# Minibinder substitutions against the bacterial protein Mom

Target, protein Mom: MAVAGFGHRDYYVAVVPRQQAVKIILANHYSHRIVNNFYVHLGVFLTGELVGILQFGYAMNPRRVDKVVANTLVGEYLELNRMWLDDKAPRNSESQAISYALKYIKRACPTVKWCQSFADERCGGLGVVYQACNFLYLGSHKTTFYDLDGETYHEMLLTAHKKGGRRGQILRDNITRATPHQLRQFRYLIFLRPAFRKDLRMLPKPYPKRAGHNAC

Starting binder: MSLLEAFKKVYELLEELLEALKKGDKERFDELVEEVRKVAEENAEQELPYYVAQDIQIRLAEEGTKNIKFDIIFLEQMIKDSKVIIEELE

Modelled complex:
Amino acid sequence: MAVAGFGHRDYYVAVVPRQQAVKIILANHYSHRIVNNFYVHLGVFLTGELVGILQFGYAMNPRRVDKVVANTLVGEYLELNRMWLDDKAPRNSESQAISYALKYIKRACPTVKWCQSFADERCGGLGVVYQACNFLYLGSHKTTFYDLDGETYHEMLLTAHKKGGRRGQILRDNITRATPHQLRQFRYLIFLRPAFRKDLRMLPKPYPKRAGHNAC
Amino acid sequence: MSLLEAFKKVYELLEELLEALKKGDKERFDELVEEVRKVAEENAEQELPYYVAQDIQIRLAEEGTKNIKFDIIFLEQMIKDSKVIIEELE
Repeated sequence: MAVAGFGHRDYYVAVVPRQQAVKIILANHYSHRIVNNFYVHLGVFLTGELVGILQFGYAMNPRRVDKVVANTLVGEYLELNRMWLDDKAPRNSESQAISYALKYIKRACPTVKWCQSFADERCGGLGVVYQACNFLYLGSHKTTFYDLDGETYHEMLLTAHKKGGRRGQILRDNITRATPHQLRQFRYLIFLRPAFRKDLRMLPKPYPKRAGHNAC
Repeated sequence: MSLLEAFKKVYELLEELLEALKKGDKERFDELVEEVRKVAEENAEQELPYYVAQDIQIRLAEEGTKNIKFDIIFLEQMIKDSKVIIEELE
């Protein structure tokens, strides 16, 4: 029995066990956190060696997706929530892995009409990988983070529920010593079913970085 | 087995898996997972049924009753996707 992959003979994506993907993401992703609503777990393979993970899932608040693409039902979109590639992966190969993953989703999950991803300024990214995959750029927003004693805290922790808020308590007790800074999160979206582009409620914008619009 | 017949079989098994999961019928659930494995092996040259069946087996055998609400969501989504695939093939 052979497990078929999407991509090239030597570089491809294929489904992997969820627990394997979770373990790798917890150890290696800059966030060191997972999202509980993952639906699709793909490994990235180089000559048969697992060198990366892509995880797609649902947004945490499904009702807000209607504000992005009108009349979107649960199951009609996915979000690329986590991506990690080992340094062994070919240089500049993230976009190829994403492209292969989108082909898998289009074939295996035909109810999915569009995919969303956010580039997070915390890792220095403007989302060039999504630009290379021809995602639409829909704008950004700023989130405030606080640096305190070598740790970085999200602004939401200032209002976190007391019971679950050990990190929130630390931040609130020491807020006058914390250094605030703002980071941008950049929203990218691609339609797997182009006919639904007419339902887009956000205005596509020029990429934050030029993508070679006048290339022949 | 034709690709259409393979997806109809997968769809049927997914509905039975969902029912067994909701009833807490672990023995029936485990039997159905093995049937999905057999469908995957019988249709290895038809990538899509194999991927769907393998994904079910991996997710549910390793995560099973530990996160039952997520398993239900996954099965319901797989059922919807299989139905669309069948409609597109007919």

Every structure and every effect on binding described here came from computation, not from experiment.

## Helix 4 and the target loop around T111

The first step, K80Y, replaced a binder lysine that only grazed target T111. It scored far below the parent, here the starting design. The variant could not be placed reliably on the target, which so slight an original contact did not explain.

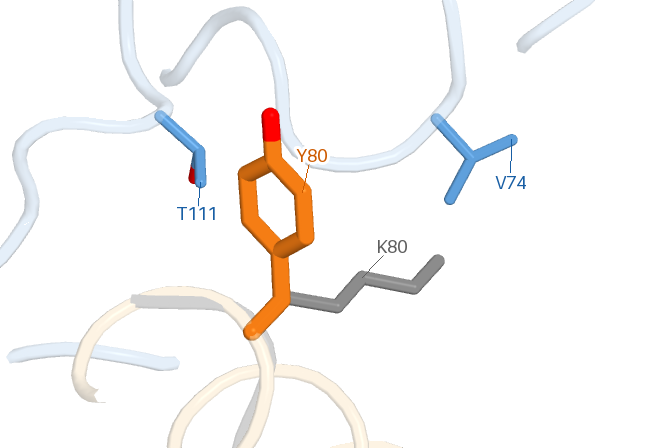
K80Y near target V74 and T111, with the old side chain gray, the new one orange and target residues blue. Here and below, any dashes link polar atoms that lie close in one sampled model; the description keeps to bonds found in a majority of the models.

Q77S shortened a glutamine that lay against target Y39, Y58 and G75 and hydrogen-bonded to T111 and the G75 backbone. The result scored far below the parent, with no dependable pose. Serine was probably too short to reach both polar partners.

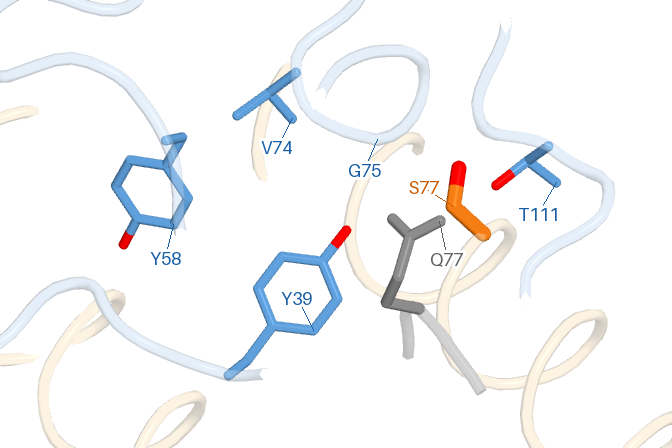
Q77S with target Y39, Y58, G75 and T111.

I85F put an aromatic ring where isoleucine had rested on target P110. This scored far below the parent and left the binding mode uncertain. The ring may have been too bulky for that spot.

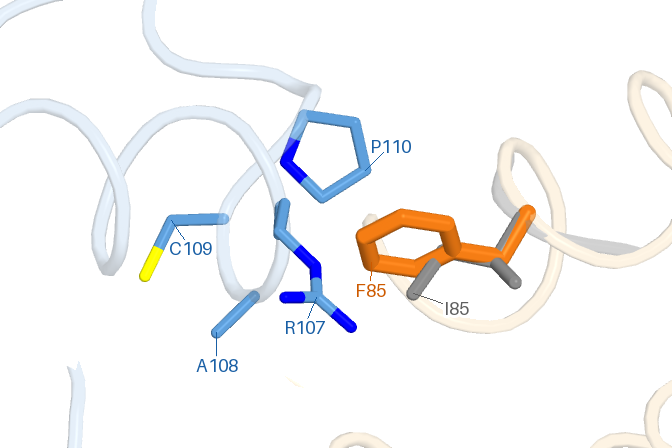
I85F beside target R107, A108, C109 and P110.

E88P changed a glutamate near the binder's C-terminus that brushed target P110 and R193. It scored below the parent, and no clear pose emerged. Proline lacks a backbone amide hydrogen and may have frayed the end of the helix.

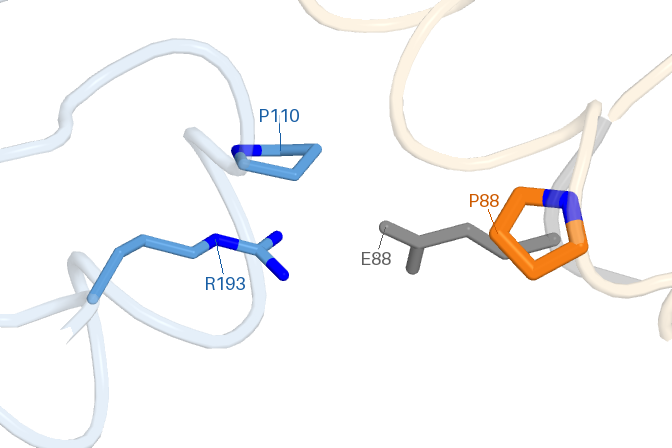
E88P with target P110 and R193.

D81K reversed the charge of an aspartate that sat against target C109, P110 and T111, hydrogen-bonding to Y39 and to both the side chain and backbone of T111. The variant scored far below the parent and had no settled placement. Lysine cannot accept hydrogen bonds, a likely requirement here.

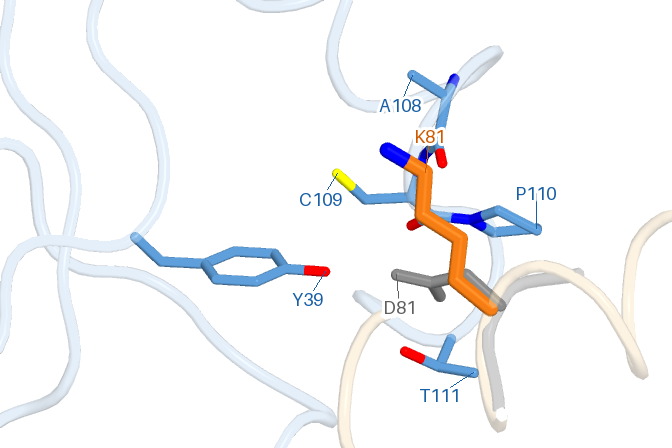
D81K with target Y39, C109, P110 and T111.

D81R exchanged the same T111-bonded aspartate for arginine. It too scored far below the parent, without a trustworthy pose. A long, positive donor was presumably a poor substitute for a compact acceptor.

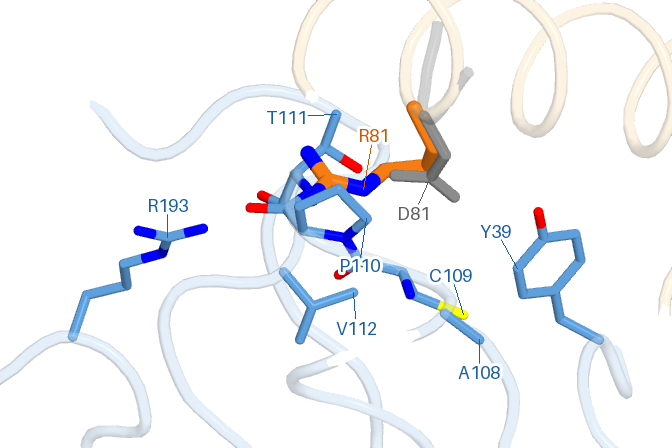
D81R with target Y39, P110, T111 and R193.

K80V placed valine at the lysine that skimmed target T111. It scored far below the parent, still the starting design, and its pose was unresolved. Valine and tyrosine both removed a charge and favor helices less than lysine does, but either explanation remained a guess.

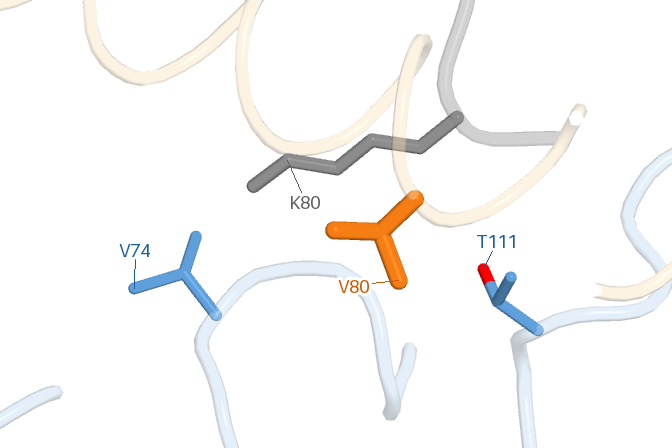
K80V near target V74 and T111.

## Helix 3 near target P17 and R18

I58E introduced a carboxylate where isoleucine had leaned on target P17. This scored above the parent and was carried forward. The binder shifted, leaving E58 in only light contact with target P17, R18 and Q19. Binder D55 now met target R18 and binder F70 met target N37, while binder R59 stopped packing against target Y39. An acid plausibly suited the neighborhood of R18, although the gain could also have come from the shift.

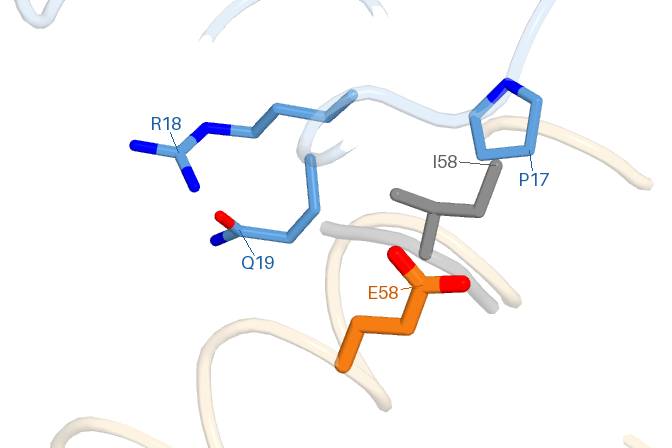
I58E with target P17, R18 and Q19.

## Helix 4 at target T111 and N37

D81Y replaced the aspartate, which in the new parent still lay along target C109 to T111 and hydrogen-bonded to T111. The substitution scored far below the parent and gave no convincing pose. Tyrosine was probably too large to reproduce the close approach to the target backbone.

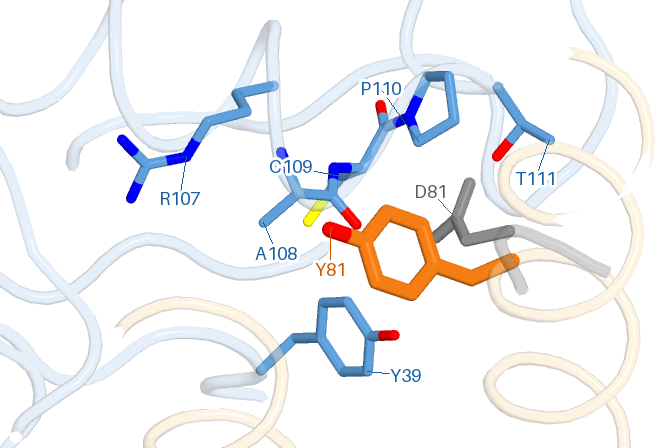
D81Y with target Y39, C109, P110 and T111.

F70A removed the ring that had settled against target N37. It scored far below the parent, and the complex could not be modelled with confidence. A methyl group likely left too little surface to meet that loop.

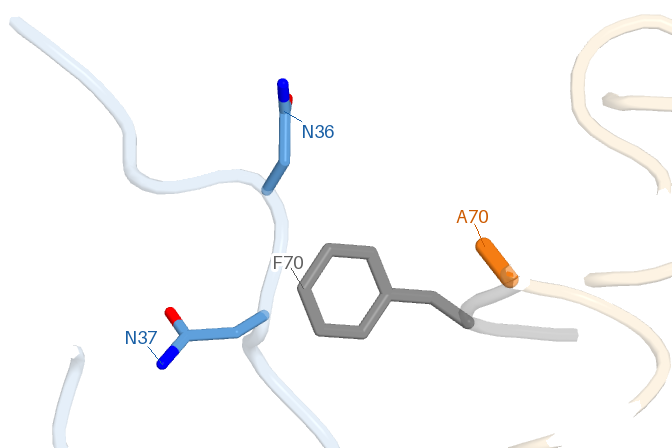
F70A beside target N36 and N37.

F70M swapped the same ring on target N37 for a flexible thioether chain. The variant scored above the parent and took its place. M70 kept the N37 contact. Taken with the alanine result, this suggested that the position needed reach rather than aromaticity, and that methionine fitted more easily.

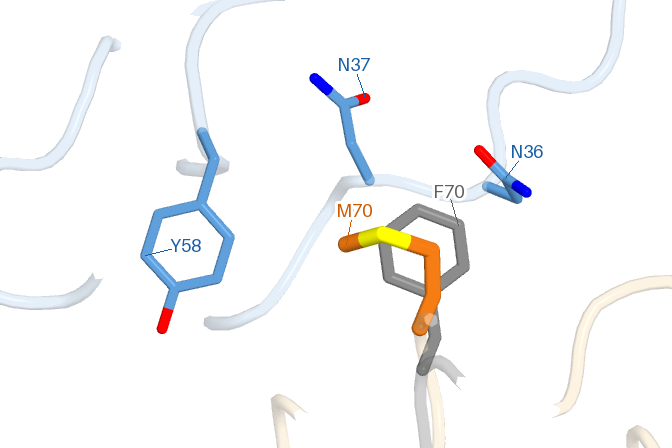
F70M with target N36, N37 and Y58.

## Helix 3 along target V15 and Y39

E47Y replaced a glutamate that formed a salt bridge with target R107. It scored far above the parent and was kept alongside I58E/F70M. Y47 itself only brushed target A4 and V15, but its binder neighbors gained contacts: A44 with target V3, L48 with target V15, and E45 through a salt bridge to R107. The benefit therefore seemed to come from reseating this end of the helix while preserving a charge pair.

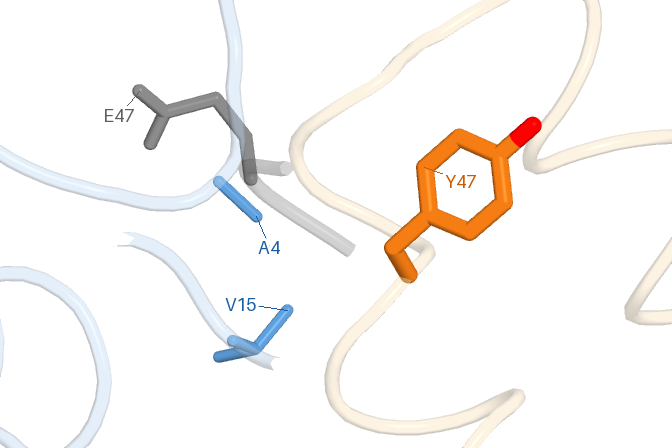
E47Y near target A4 and V15.

Q54L made a glutamine at the edge of target P17 hydrophobic. It scored about level with the parent and was not retained. L54 found no lasting partner. Binder L48 gained target Y104, and binder M70 and D71 gained Y39, but M70 lost target N37 and binder F74 lost N37 and F38. These changes may have cancelled out.

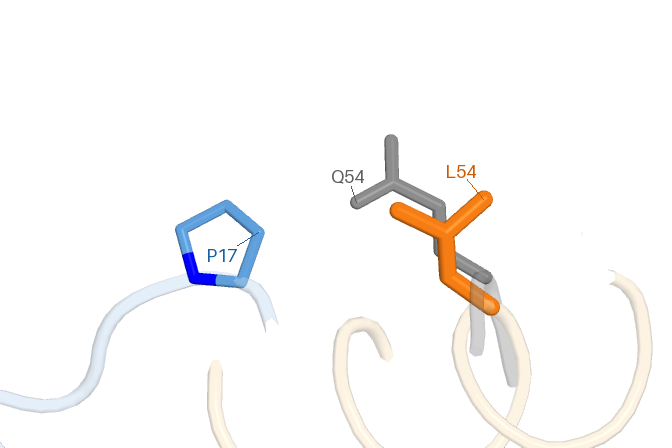
Q54L beside target P17.

D55W put a large indole in place of the aspartate lying against target R18. This step scored far below the parent. W55 lay on target Y39 and H41 instead, and although binder Y47 reached target R107, the contacts recently gained by binder A44, E45 and L48 disappeared. The bulky ring probably pushed helix 3 out of position, besides removing an acid near R18.

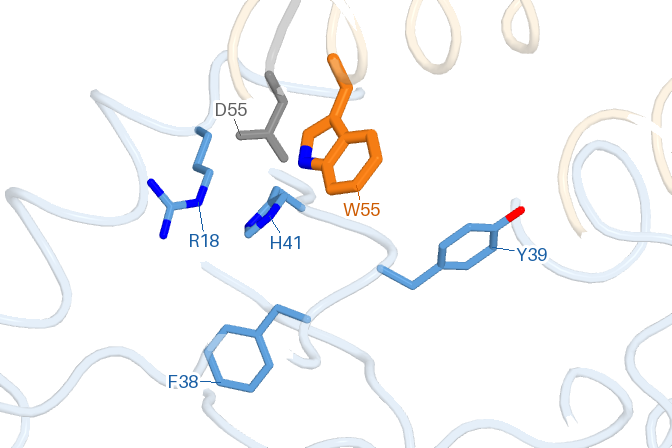
D55W with target R18, F38, Y39 and H41.

Y51M replaced a tyrosine spread over target V15, V16 and P17. The variant scored about the same as the parent, so tyrosine stayed. M51 covered the same residues, while binder Y47 and L48 picked up target V15 and Y104, respectively. Nonpolar coverage apparently mattered more than the ring or its hydroxyl.

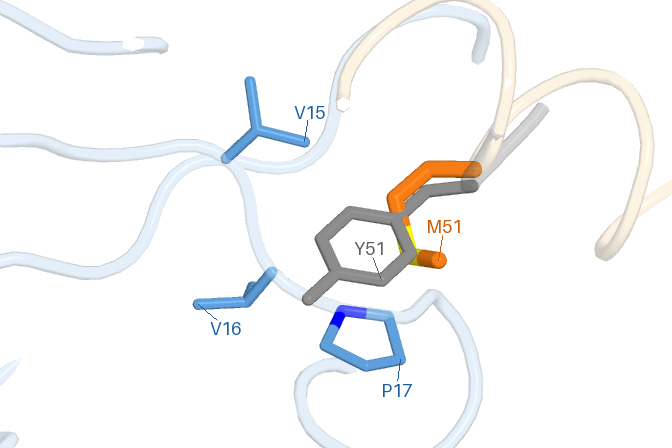
Y51M with target V15, V16 and P17.

L48F enlarged a leucine that touched target V15 and V40. It scored neither clearly above nor below the parent and was set aside. F48 kept those partners and added target Y39, A108 and C109, and binder Q77 reached target Y58. There seemed to be room for a ring, but the wider contact brought no predicted gain in binding.

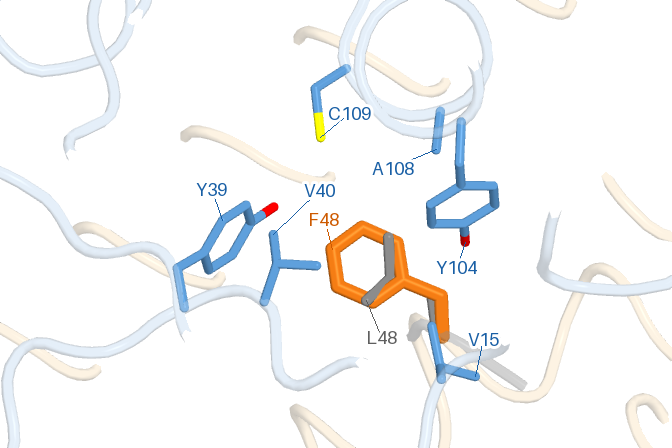
L48F with target V15, Y39, V40, A108 and C109.

## Helix 4 against target C109 to T111

D81I put a branched hydrocarbon in place of the aspartate that nestled against target C109 to T111 and hydrogen-bonded to T111. It scored far below the parent. I81 still touched C109 and T111 but made no hydrogen bonds. Binder M70 also lost target N37 and Y58, and binder F74 lost F38, suggesting that the polar anchor had helped align the whole helix.

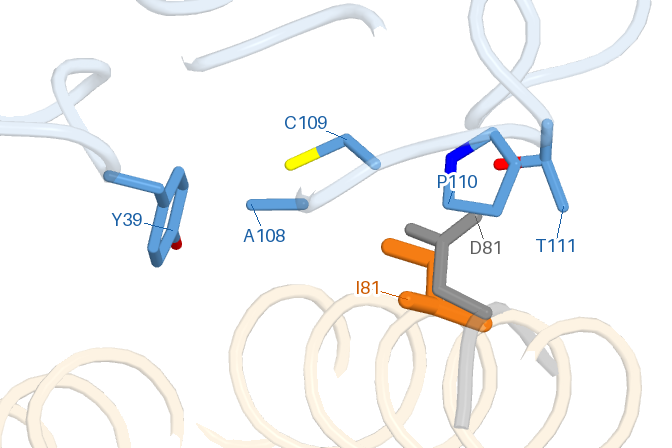
D81I with target Y39, C109, P110 and T111.

## The whole interface

The best design carried E47Y/I58E/F70M and scored far above the start, with a confidently predicted interface.

Its sequence: MSLLEAFKKVYELLEELLEALKKGDKERFDELVEEVRKVAEENAEQYLPYYVAQDIQERLAEEGTKNIKMDIIFLEQMIKDSKVIIEELE

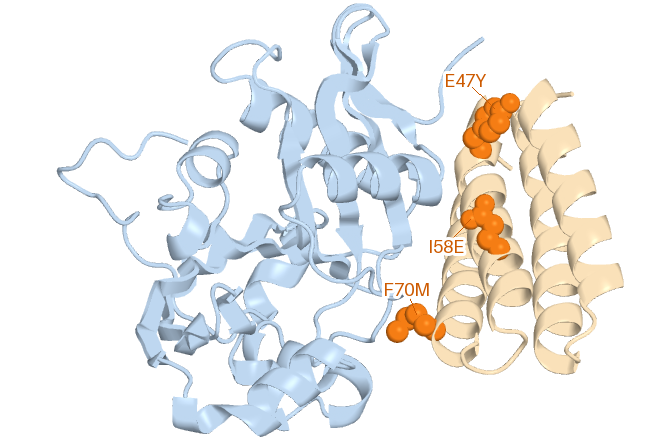
The final complex, with the target pale blue, the binder pale orange and the side chains that differ from the start as orange spheres.

On binder helix 4, the predictions favored precise polar contacts: aspartate at 81, bonded to target T111, and glutamine at 77, spanning target G75 and T111. Around them they favored nonpolar side chains, with methionine at 70 against target N37 and Y58, and isoleucine at 85 against A108 and P110. Binder F74 and M78 covered target Y39, though neither was varied.

On helix 3, they favored glutamate at 58, which in the final model formed a salt bridge with target R18 and a hydrogen bond with Q19. They also favored tyrosine at 47, with binder E45 pairing with target R107. The patch around target V15 was more tolerant, accepting leucine or phenylalanine at binder position 48 and tyrosine or methionine at 51.

The predictions argued against positive or hydrophobic residues at 81, shortening 70 or 77, large rings at 55 or 85, and proline at 88. They also favored keeping lysine at 80, despite its marginal contact with the target.